The target is a DUF4242 domain-containing protein from Mycobacterium, possibly just one domain of it.

Target sequence: MPNGERARSRYLAEWYTPRLSVQRIGDIAERLRRTLAAMPGEPNAPQLLYAVEVPRDAYAFGVFAADSPEVVLHACQQAGLPADRVTAAVEAL

Starting nanobody, numbered sequentially along the chain: QVQLQESGGGLVQAGGSLRLSCAVSGIILSIASTYWYRQAPGKQRELVAIITQYGDIYYADSAKGRFTISRDNTKNTVYLQMDNLKPEDTAVYYCNAARRLLSYWGQGTQVTVSS

Backbone model:
Amino acid sequence: MPNGERARSRYLAEWYTPRLSVQRIGDIAERLRRTLAAMPGEPNAPQLLYAVEVPRDAYAFGVFAADSPEVVLHACQQAGLPADRVTAAVEAL
Amino acid sequence: QVQLQESGGGLVQAGGSLRLSCAVSGIILSIASTYWYRQAPGKQRELVAIITQYGDIYYADSAKGRFTISRDNTKNTVYLQMDNLKPEDTAVYYCNAARRLLSYWGQGTQVTVSS
Repeated sequence: MPNGERARSRYLAEWYTPRLSVQRIGDIAERLRRTLAAMPGEPNAPQLLYAVEVPRDAYAFGVFAADSPEVVLHACQQAGLPADRVTAAVEAL
Repeated sequence: QVQLQESGGGLVQAGGSLRLSCAVSGIILSIASTYWYRQAPGKQRELVAIITQYGDIYYADSAKGRFTISRDNTKNTVYLQMDNLKPEDTAVYYCNAARRLLSYWGQGTQVTVSS
């Protein structure tokens, strides 16, 4: 049920890493989603909306719906994919 | 090699204060994000505070207003000032430094708050 209520703030998480140059963005997204699904009883768990890899730049980002940037930083850390930066974002799709 | 060494833990009465230190060698903290976590017996490890490489600071709800994270780049050390300690703050406190998908943990320092 797509309710765009108060928990719909957006955050951009960024990864600047040569190690990602050999990984597919789908692997990153699956690891994040698996970790988020395994976080027990967290009603405000961040939700990964989509992720993009730019392999030539050894760069990836993910857009999260979350209550705060630290929730995103923590979730990425728990997934073994610590984000280099998390910034508030506004989508224009 | 990267090493993180926590210190400053100990036994303290409720209402007291402690300052934890995380001294780091092998990476430069001004280009890494540093996390404080804690784990009480029988509980999951939980986030306490974050200082990013850009100097942005975040706290878990349990720490807000009582704990202060800071970084001294000349000493390559991150601190956690803990004030108005409560028995529920009793835990092993861990620092973690992370950059470019590499993550390093310290051994932890015990904090015990007596009622």

All structures and binding effects described here are computed predictions; none has been measured.

## Mutant 1: Y54F

The nanobody's Y54, in CDR2, rests against target R85, and Y54F removes its hydroxyl. The modelled interaction gets stronger. F54 keeps R85 and also meets target Y16, while binder R100 gains contact with target P18. A less polar ring may fit better between Y16 and R85. This mutant becomes the parent sequence.

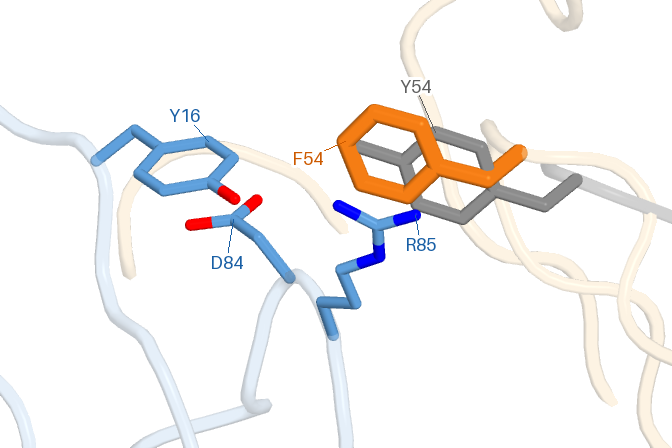
Y54F beside target Y16, D84 and R85, with the old side chain gray, the new one orange and target residues blue. In every panel, a dashed line is a polar contact in that particular model; the description keeps to bonds found in a majority of the models.

## Mutant 2: N96A

N96, in CDR3, hydrogen-bonds to target Q77. With N96A, predicted binding is much weaker, and the nanobody cannot be placed reliably. Alanine cannot make that bond, though the loss of asparagine might also unsettle the base of the loop. N96 stays.

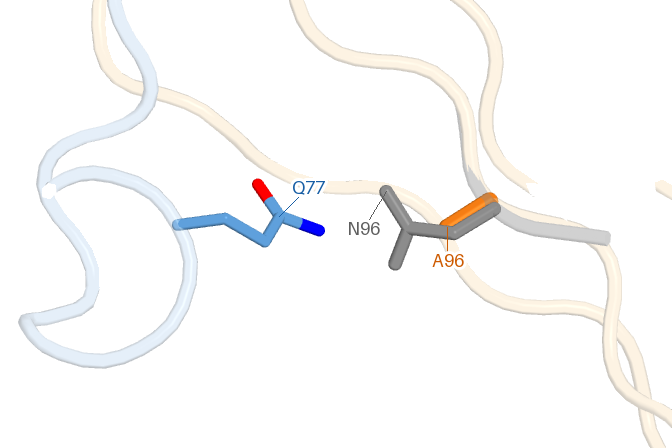
N96A with target Q77.

## Mutant 3: Y59F and L101T

Y59 in CDR2 only grazes target E70, whereas L101 in CDR3 nestles among target W15, T17, L20 and L81. Combining Y59F and L101T gives a far poorer predicted binder with no dependable pose. A small, polar threonine in that largely hydrophobic patch is the likelier cause, but neither change is tested alone.

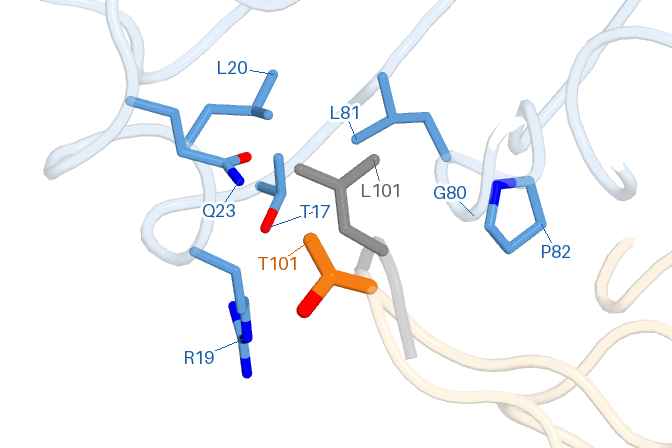
L101T among target T17, R19, L20, Q23, G80, L81 and P82.

## Mutant 4: Q53N, N96T and S103Q

Q53N shortens a CDR2 residue that brushes target Y16 and D84. In CDR3, N96T replaces a hydrogen-bond partner of target Q77, and S103Q lengthens a serine that hardly reaches Q77. The modelled interaction gets weaker, and the binding geometry is uncertain. Replacing N96 again looks costly, although the other changes could contribute.

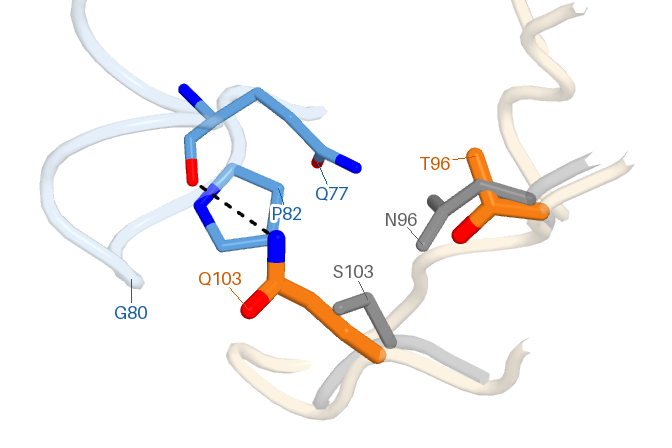
S103Q and N96T near target Q77, G80 and P82.

## Mutant 5: R100D and S103Q

R100D reverses the charge of a CDR3 residue lying against target P18, and S103Q again extends the serine at the edge of target Q77. Predicted binding is stronger.

D100 hydrogen-bonds to target T17 and lies against R19, which it also bonds through its backbone. Q103 bonds to both the side chain and backbone of target Q77 and touches P82. Elsewhere, binder Y37 gains a hydrogen bond to Q77, F54 reaches target D84, and L101 trades target W15 for R19. An acid plausibly suits the neighborhood of R19, and glutamine has the reach that serine lacks. Both changes are carried forward, their separate shares unknown.

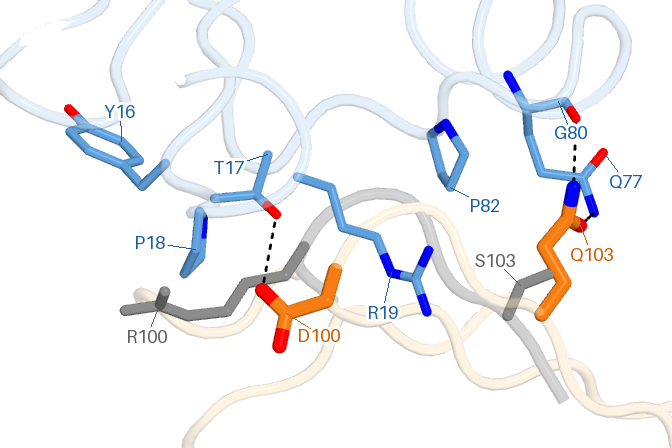
R100D and S103Q with target Y16, T17, P18, R19, Q77, G80 and P82.

## Mutant 6: L101N and L102N

In CDR3, L101 contacts target T17, R19 and L81, and L102 leans on R19. When L101N and L102N make both polar, the modelled interaction gets much weaker. The asparagines only skim the surface, and binder N96 loses its bond to target Q77. Amides resemble leucine in size, so hydrophobic character is probably what is missing.

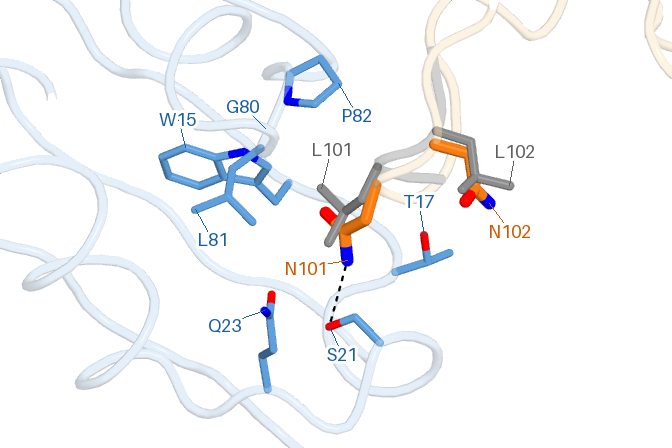
L101N and L102N near target W15, T17, S21, Q23, G80, L81 and P82.

## Mutant 7: I28S, S33T and D56E

In CDR1, I28S alters a residue with no lasting target contact, and S33T one that grazes target A83 and D84. In CDR2, D56E lengthens an acid that hardly reaches target R85. The mutant is a better predicted binder.

T33 hydrogen-bonds to the backbone of A83, and E56 lies along R85 in a salt bridge, presumably thanks to its extra methylene. S28 remains out of contact. The gain comes even though F54 leaves D84 and N96 loses its bond to target Q77, so that bond alone may not explain the earlier sensitivity at 96. All three changes enter the parent sequence.

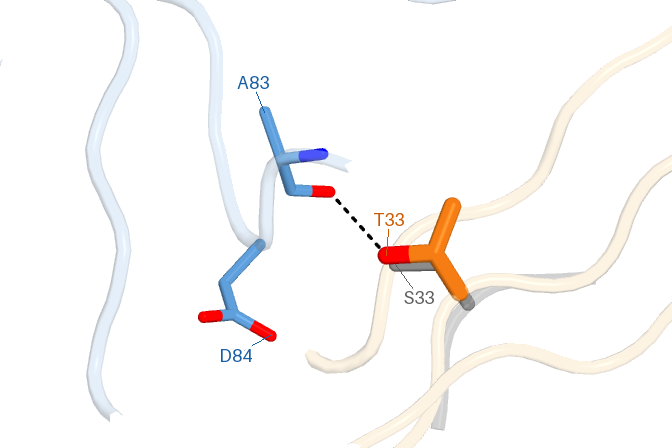
S33T beside target A83 and D84.

## Mutant 8: A98L and Q103H

A98L enlarges a CDR3 residue resting on target P82. Q103H replaces the glutamine that touches P82 and bonds to target Q77. Predicted binding is far weaker, and no trustworthy pose emerges. Leucine may crowd the proline, or the rigid histidine ring may be unable to reproduce glutamine's bonds.

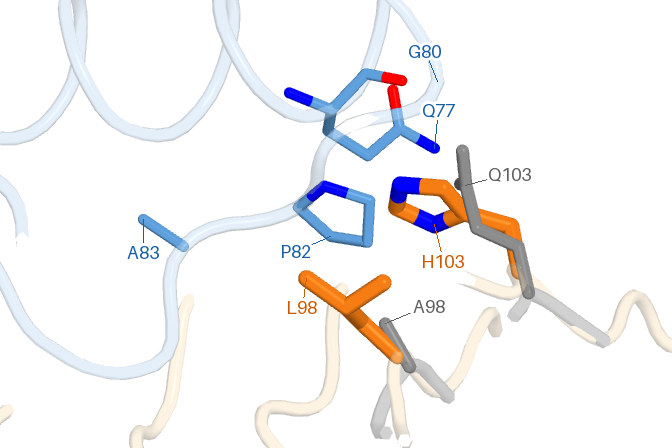
Q103H and A98L laid onto the parent's pose, with target Q77, G80, P82 and A83.

## Mutant 9: T33V

Binder T33 hydrogen-bonds to the backbone of target A83, and T33V swaps its hydroxyl for a methyl. Predicted binding is essentially unchanged. V33 gives up the bond and settles against target D84, so either the bond is worth little or the new contact compensates. The parent sequence keeps T33.

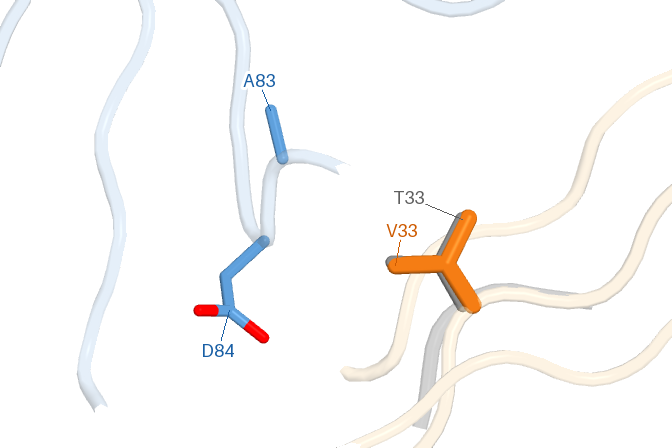
T33V beside target A83 and D84.

## Mutant 10: Y35M and Q103I

Both Y35 in CDR1 and Q103 in CDR3 lie against target Q77, with Q103 also bonding to it and touching P82. Y35M with Q103I makes a much poorer predicted binder whose placement is unresolved. Losing an aromatic face and a hydrogen-bonding amide together probably leaves Q77 poorly matched.

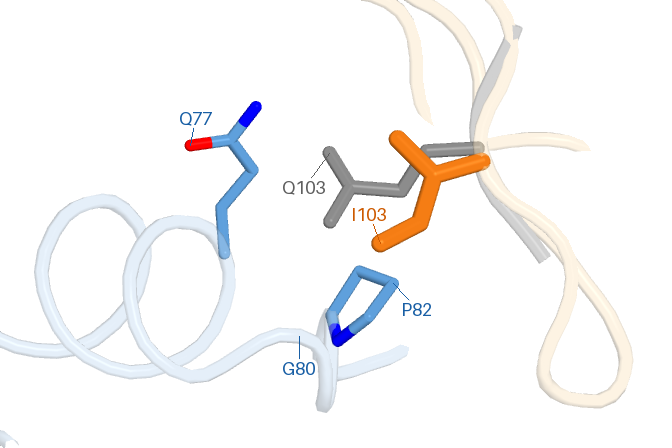
Q103I laid onto the parent's pose, with target Q77, G80 and P82.

## Mutant 11: Y58I and L101A

Y58 in CDR2 covers target P69, E70 and L73 and hydrogen-bonds to the backbone of V86. L101 sits among target T17, R19, L20 and L81. After Y58I and L101A, the modelled interaction gets far weaker, with no reliable docking arrangement. Both replacements are hydrophobic but smaller, suggesting that size, or the tyrosine hydroxyl, matters too.

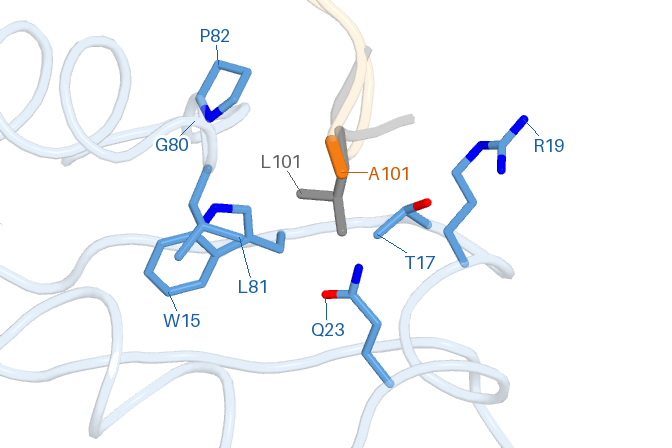
L101A laid onto the parent's pose, with target W15, T17, R19, Q23, G80, L81 and P82.

## Mutant 12: Y59F, D100L and L102A

Y59F alters a residue at the fringe of target E70. D100L removes the acid bonded to target T17 and R19, and L102A trims a leucine that touches R19. Predicted binding is much weaker.

F59 grazes E70 just as tyrosine does. L100 instead makes a backbone bond to target D84, and A102 only brushes P82. Binder Y35 gains target L73, but T33 loses its bond, and binder K64 and D61 no longer engage E70. Letting go of T17 and R19 is the likeliest cost.

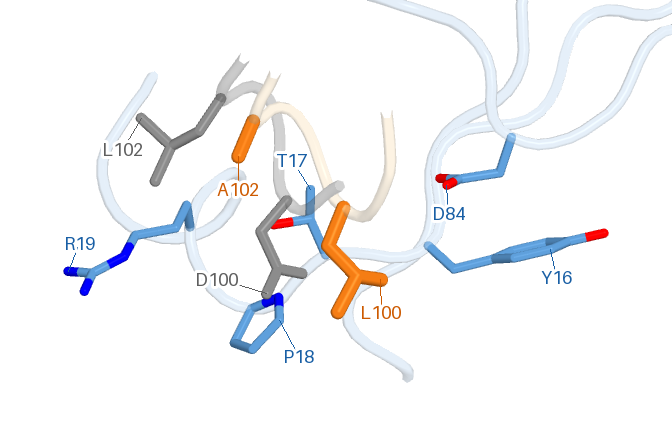
D100L and L102A with target Y16, T17, P18, R19 and D84.

## Mutant 13: D100Q and L101F

D100Q puts a neutral amide in place of the acid bonded to target T17 and R19, while L101F enlarges the leucine beside target L20 and L81. The result is a poorer predicted binder.

Q100 merely rests on target P18. F101 keeps T17, L20 and L81 and adds the target's W15 and I28, but leaves R19. Binder T33 and Y58 lose their bonds to the target backbone, and E56 lies less closely along R85. The patch seems able to hold a ring, but the added contacts apparently do not offset these losses.

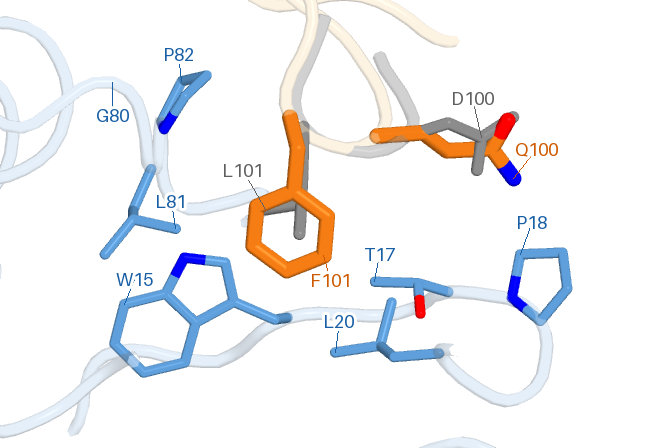
L101F and D100Q with target W15, T17, P18, L20, G80, L81 and P82.

## Mutant 14: Y58K, Y59R and L102Y

Y58K replaces the ring spanning target P69, E70 and L73, Y59R alters its neighbor at the edge of E70, and L102Y replaces a leucine touching target R19. The modelled interaction gets much weaker, leaving the pose undetermined. Positive charges might complement E70, but lysine is probably a poor substitute for a flat ring over proline and leucine. The blame cannot be assigned to one change.

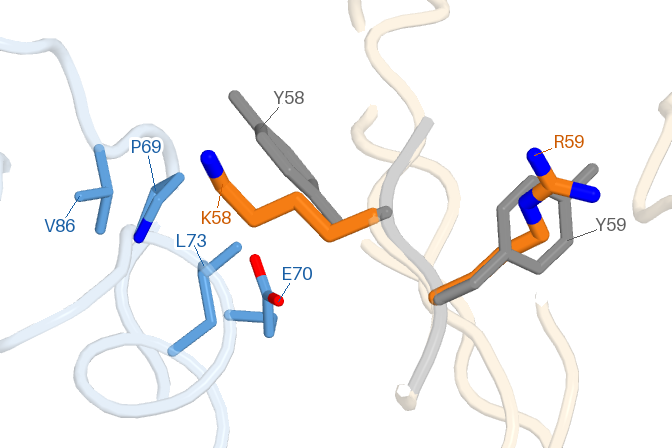
Y58K and Y59R laid onto the parent's pose, with target P69, E70, L73 and V86.

## Mutant 15: F54D, E56D and D100R

F54D replaces the ring against target Y16 and R85, E56D shortens the acid paired with R85, and D100R reverses the charge beside target T17 and R19. Predicted binding is weaker.

D54 takes over the salt bridge to R85 but loses Y16, and D56 falls out of contact. R100 turns to Y16 and makes a backbone bond to target D84, while T33 and Y58 lose their hydrogen bonds. Moving the salt bridge seems insufficient to make up for these losses.

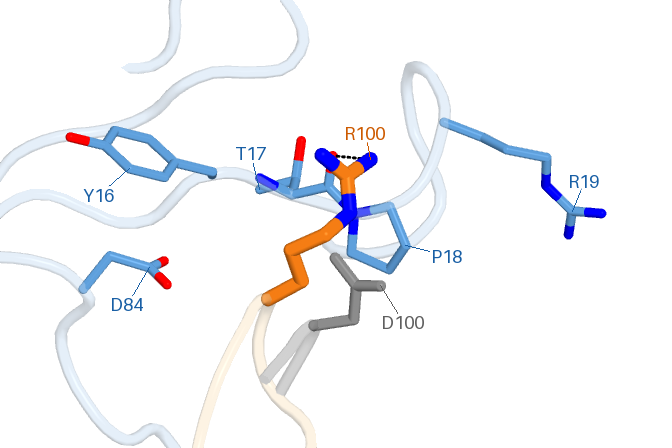
D100R with target Y16, T17, P18, R19 and D84.

## Mutant 16: Q53G and R99H

Q53G removes a CDR2 side chain that brushes target Y16 and D84, and R99H alters a CDR3 residue with no persistent target contact. The modelled interaction gets stronger. Neither new residue keeps in touch with the target, so the contacts do not explain the gain; an effect on loop shape is possible. Both changes join the parent sequence.

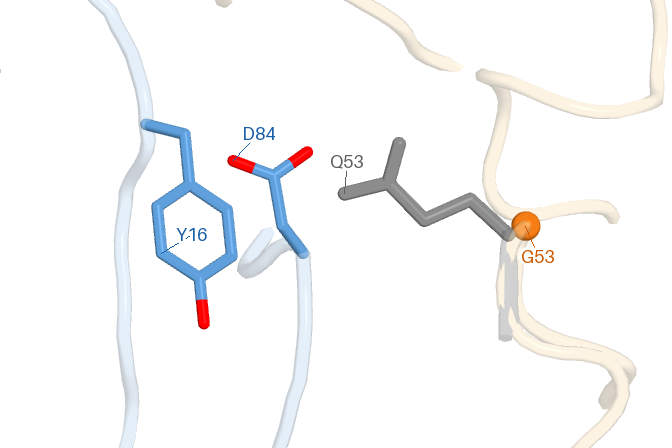
Q53G near target Y16 and D84.

## Mutant 17: F54Y and D100T

F54Y restores the hydroxyl on the ring touching target Y16 and R85. D100T replaces the acid that bonds to target T17 and, in this parent, forms a salt bridge with R19. This is a far poorer predicted binder.

Y54 keeps only R85. T100 touches Y16 and P18 and retains the backbone bond to R19, but lacks the salt bridge and the T17 bond. Binder H99 gains a bond to target D84, L101 shifts from R19 to W15, and Q103 leaves P82. Both changes plausibly contribute, since tyrosine at 54 is also less favorable in the first comparison.

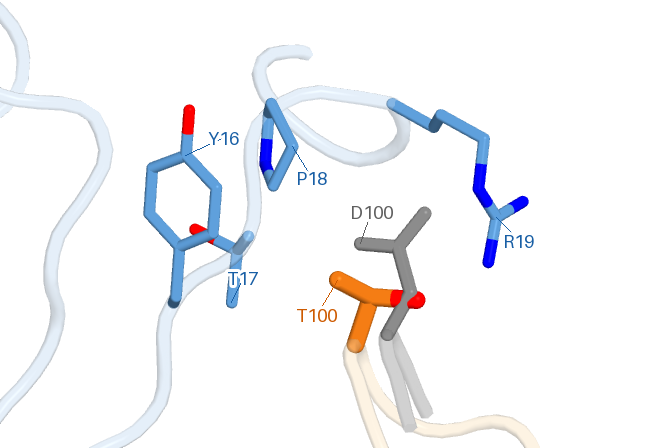
D100T with target Y16, T17, P18 and R19.

## Mutant 18: L29V, G53R and D100R

L29V in CDR1 and G53R in CDR2 alter residues that make no regular target contact, and D100R replaces the acid paired with target T17 and R19. Predicted binding is much weaker.

V29 stays out of contact, while R53 forms a salt bridge with target D84, which F54 also reaches. R100, however, only skims T17, P18 and R19; L101 loses R19, and T33 its bond. Placing a positive charge near R19 probably costs more than the new salt bridge returns.

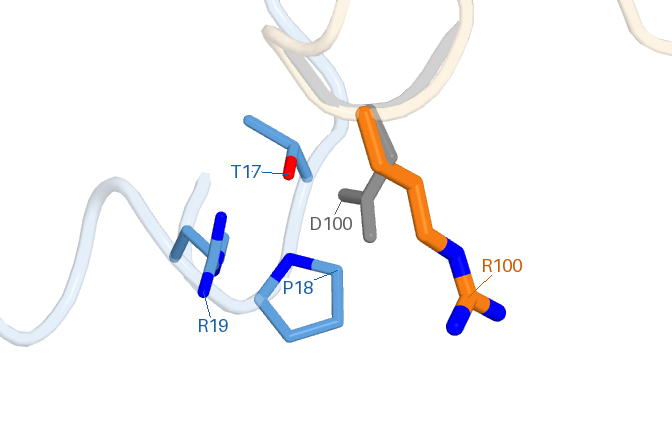
D100R with target T17, P18 and R19.

## What the predictions favor

Mutant 16 is the best design overall, carrying I28S, S33T, Q53G, Y54F, D56E, R99H, R100D and S103Q. Its predicted binding is far stronger than that of the starting nanobody, with moderate confidence in the modelled interface.

Final sequence: QVQLQESGGGLVQAGGSLRLSCAVSGISLSIATTYWYRQAPGKQRELVAIITGFGEIYYADSAKGRFTISRDNTKNTVYLQMDNLKPEDTAVYYCNAAHDLLQYWGQGTQVTVSS

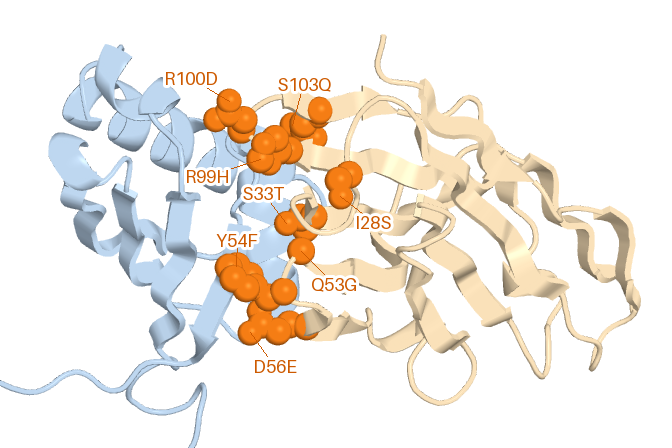
The final complex, with the target pale blue, the nanobody pale orange and side chains that differ from the start as orange spheres.

In CDR3, the predictions favor aspartate at 100 for target T17 and R19, and leucine at 101 for the hydrophobic patch around target L20 and L81. Glutamine at 103 supplies hydrogen bonds to target Q77, and a small alanine at 98 fits against P82.

In CDR2, they favor phenylalanine at 54 against target Y16 and R85, an acid at 56 long enough to reach R85, and tyrosine at 58 over P69, E70 and L73. Binder Y35, Y37, L47 and I50 cover the target helix from E70 to Q77, and K64 pairs with E70, though only Y35 among these is varied. Threonine and valine serve about equally at 33.

The predictions argue against replacing N96, losing the acid at 100, shrinking L101 or making it polar, and giving up the rings at 35, 54 and 58 or the glutamine at 103. Most of this evidence comes from combined changes, so it describes a favored arrangement more firmly than the worth of any single residue.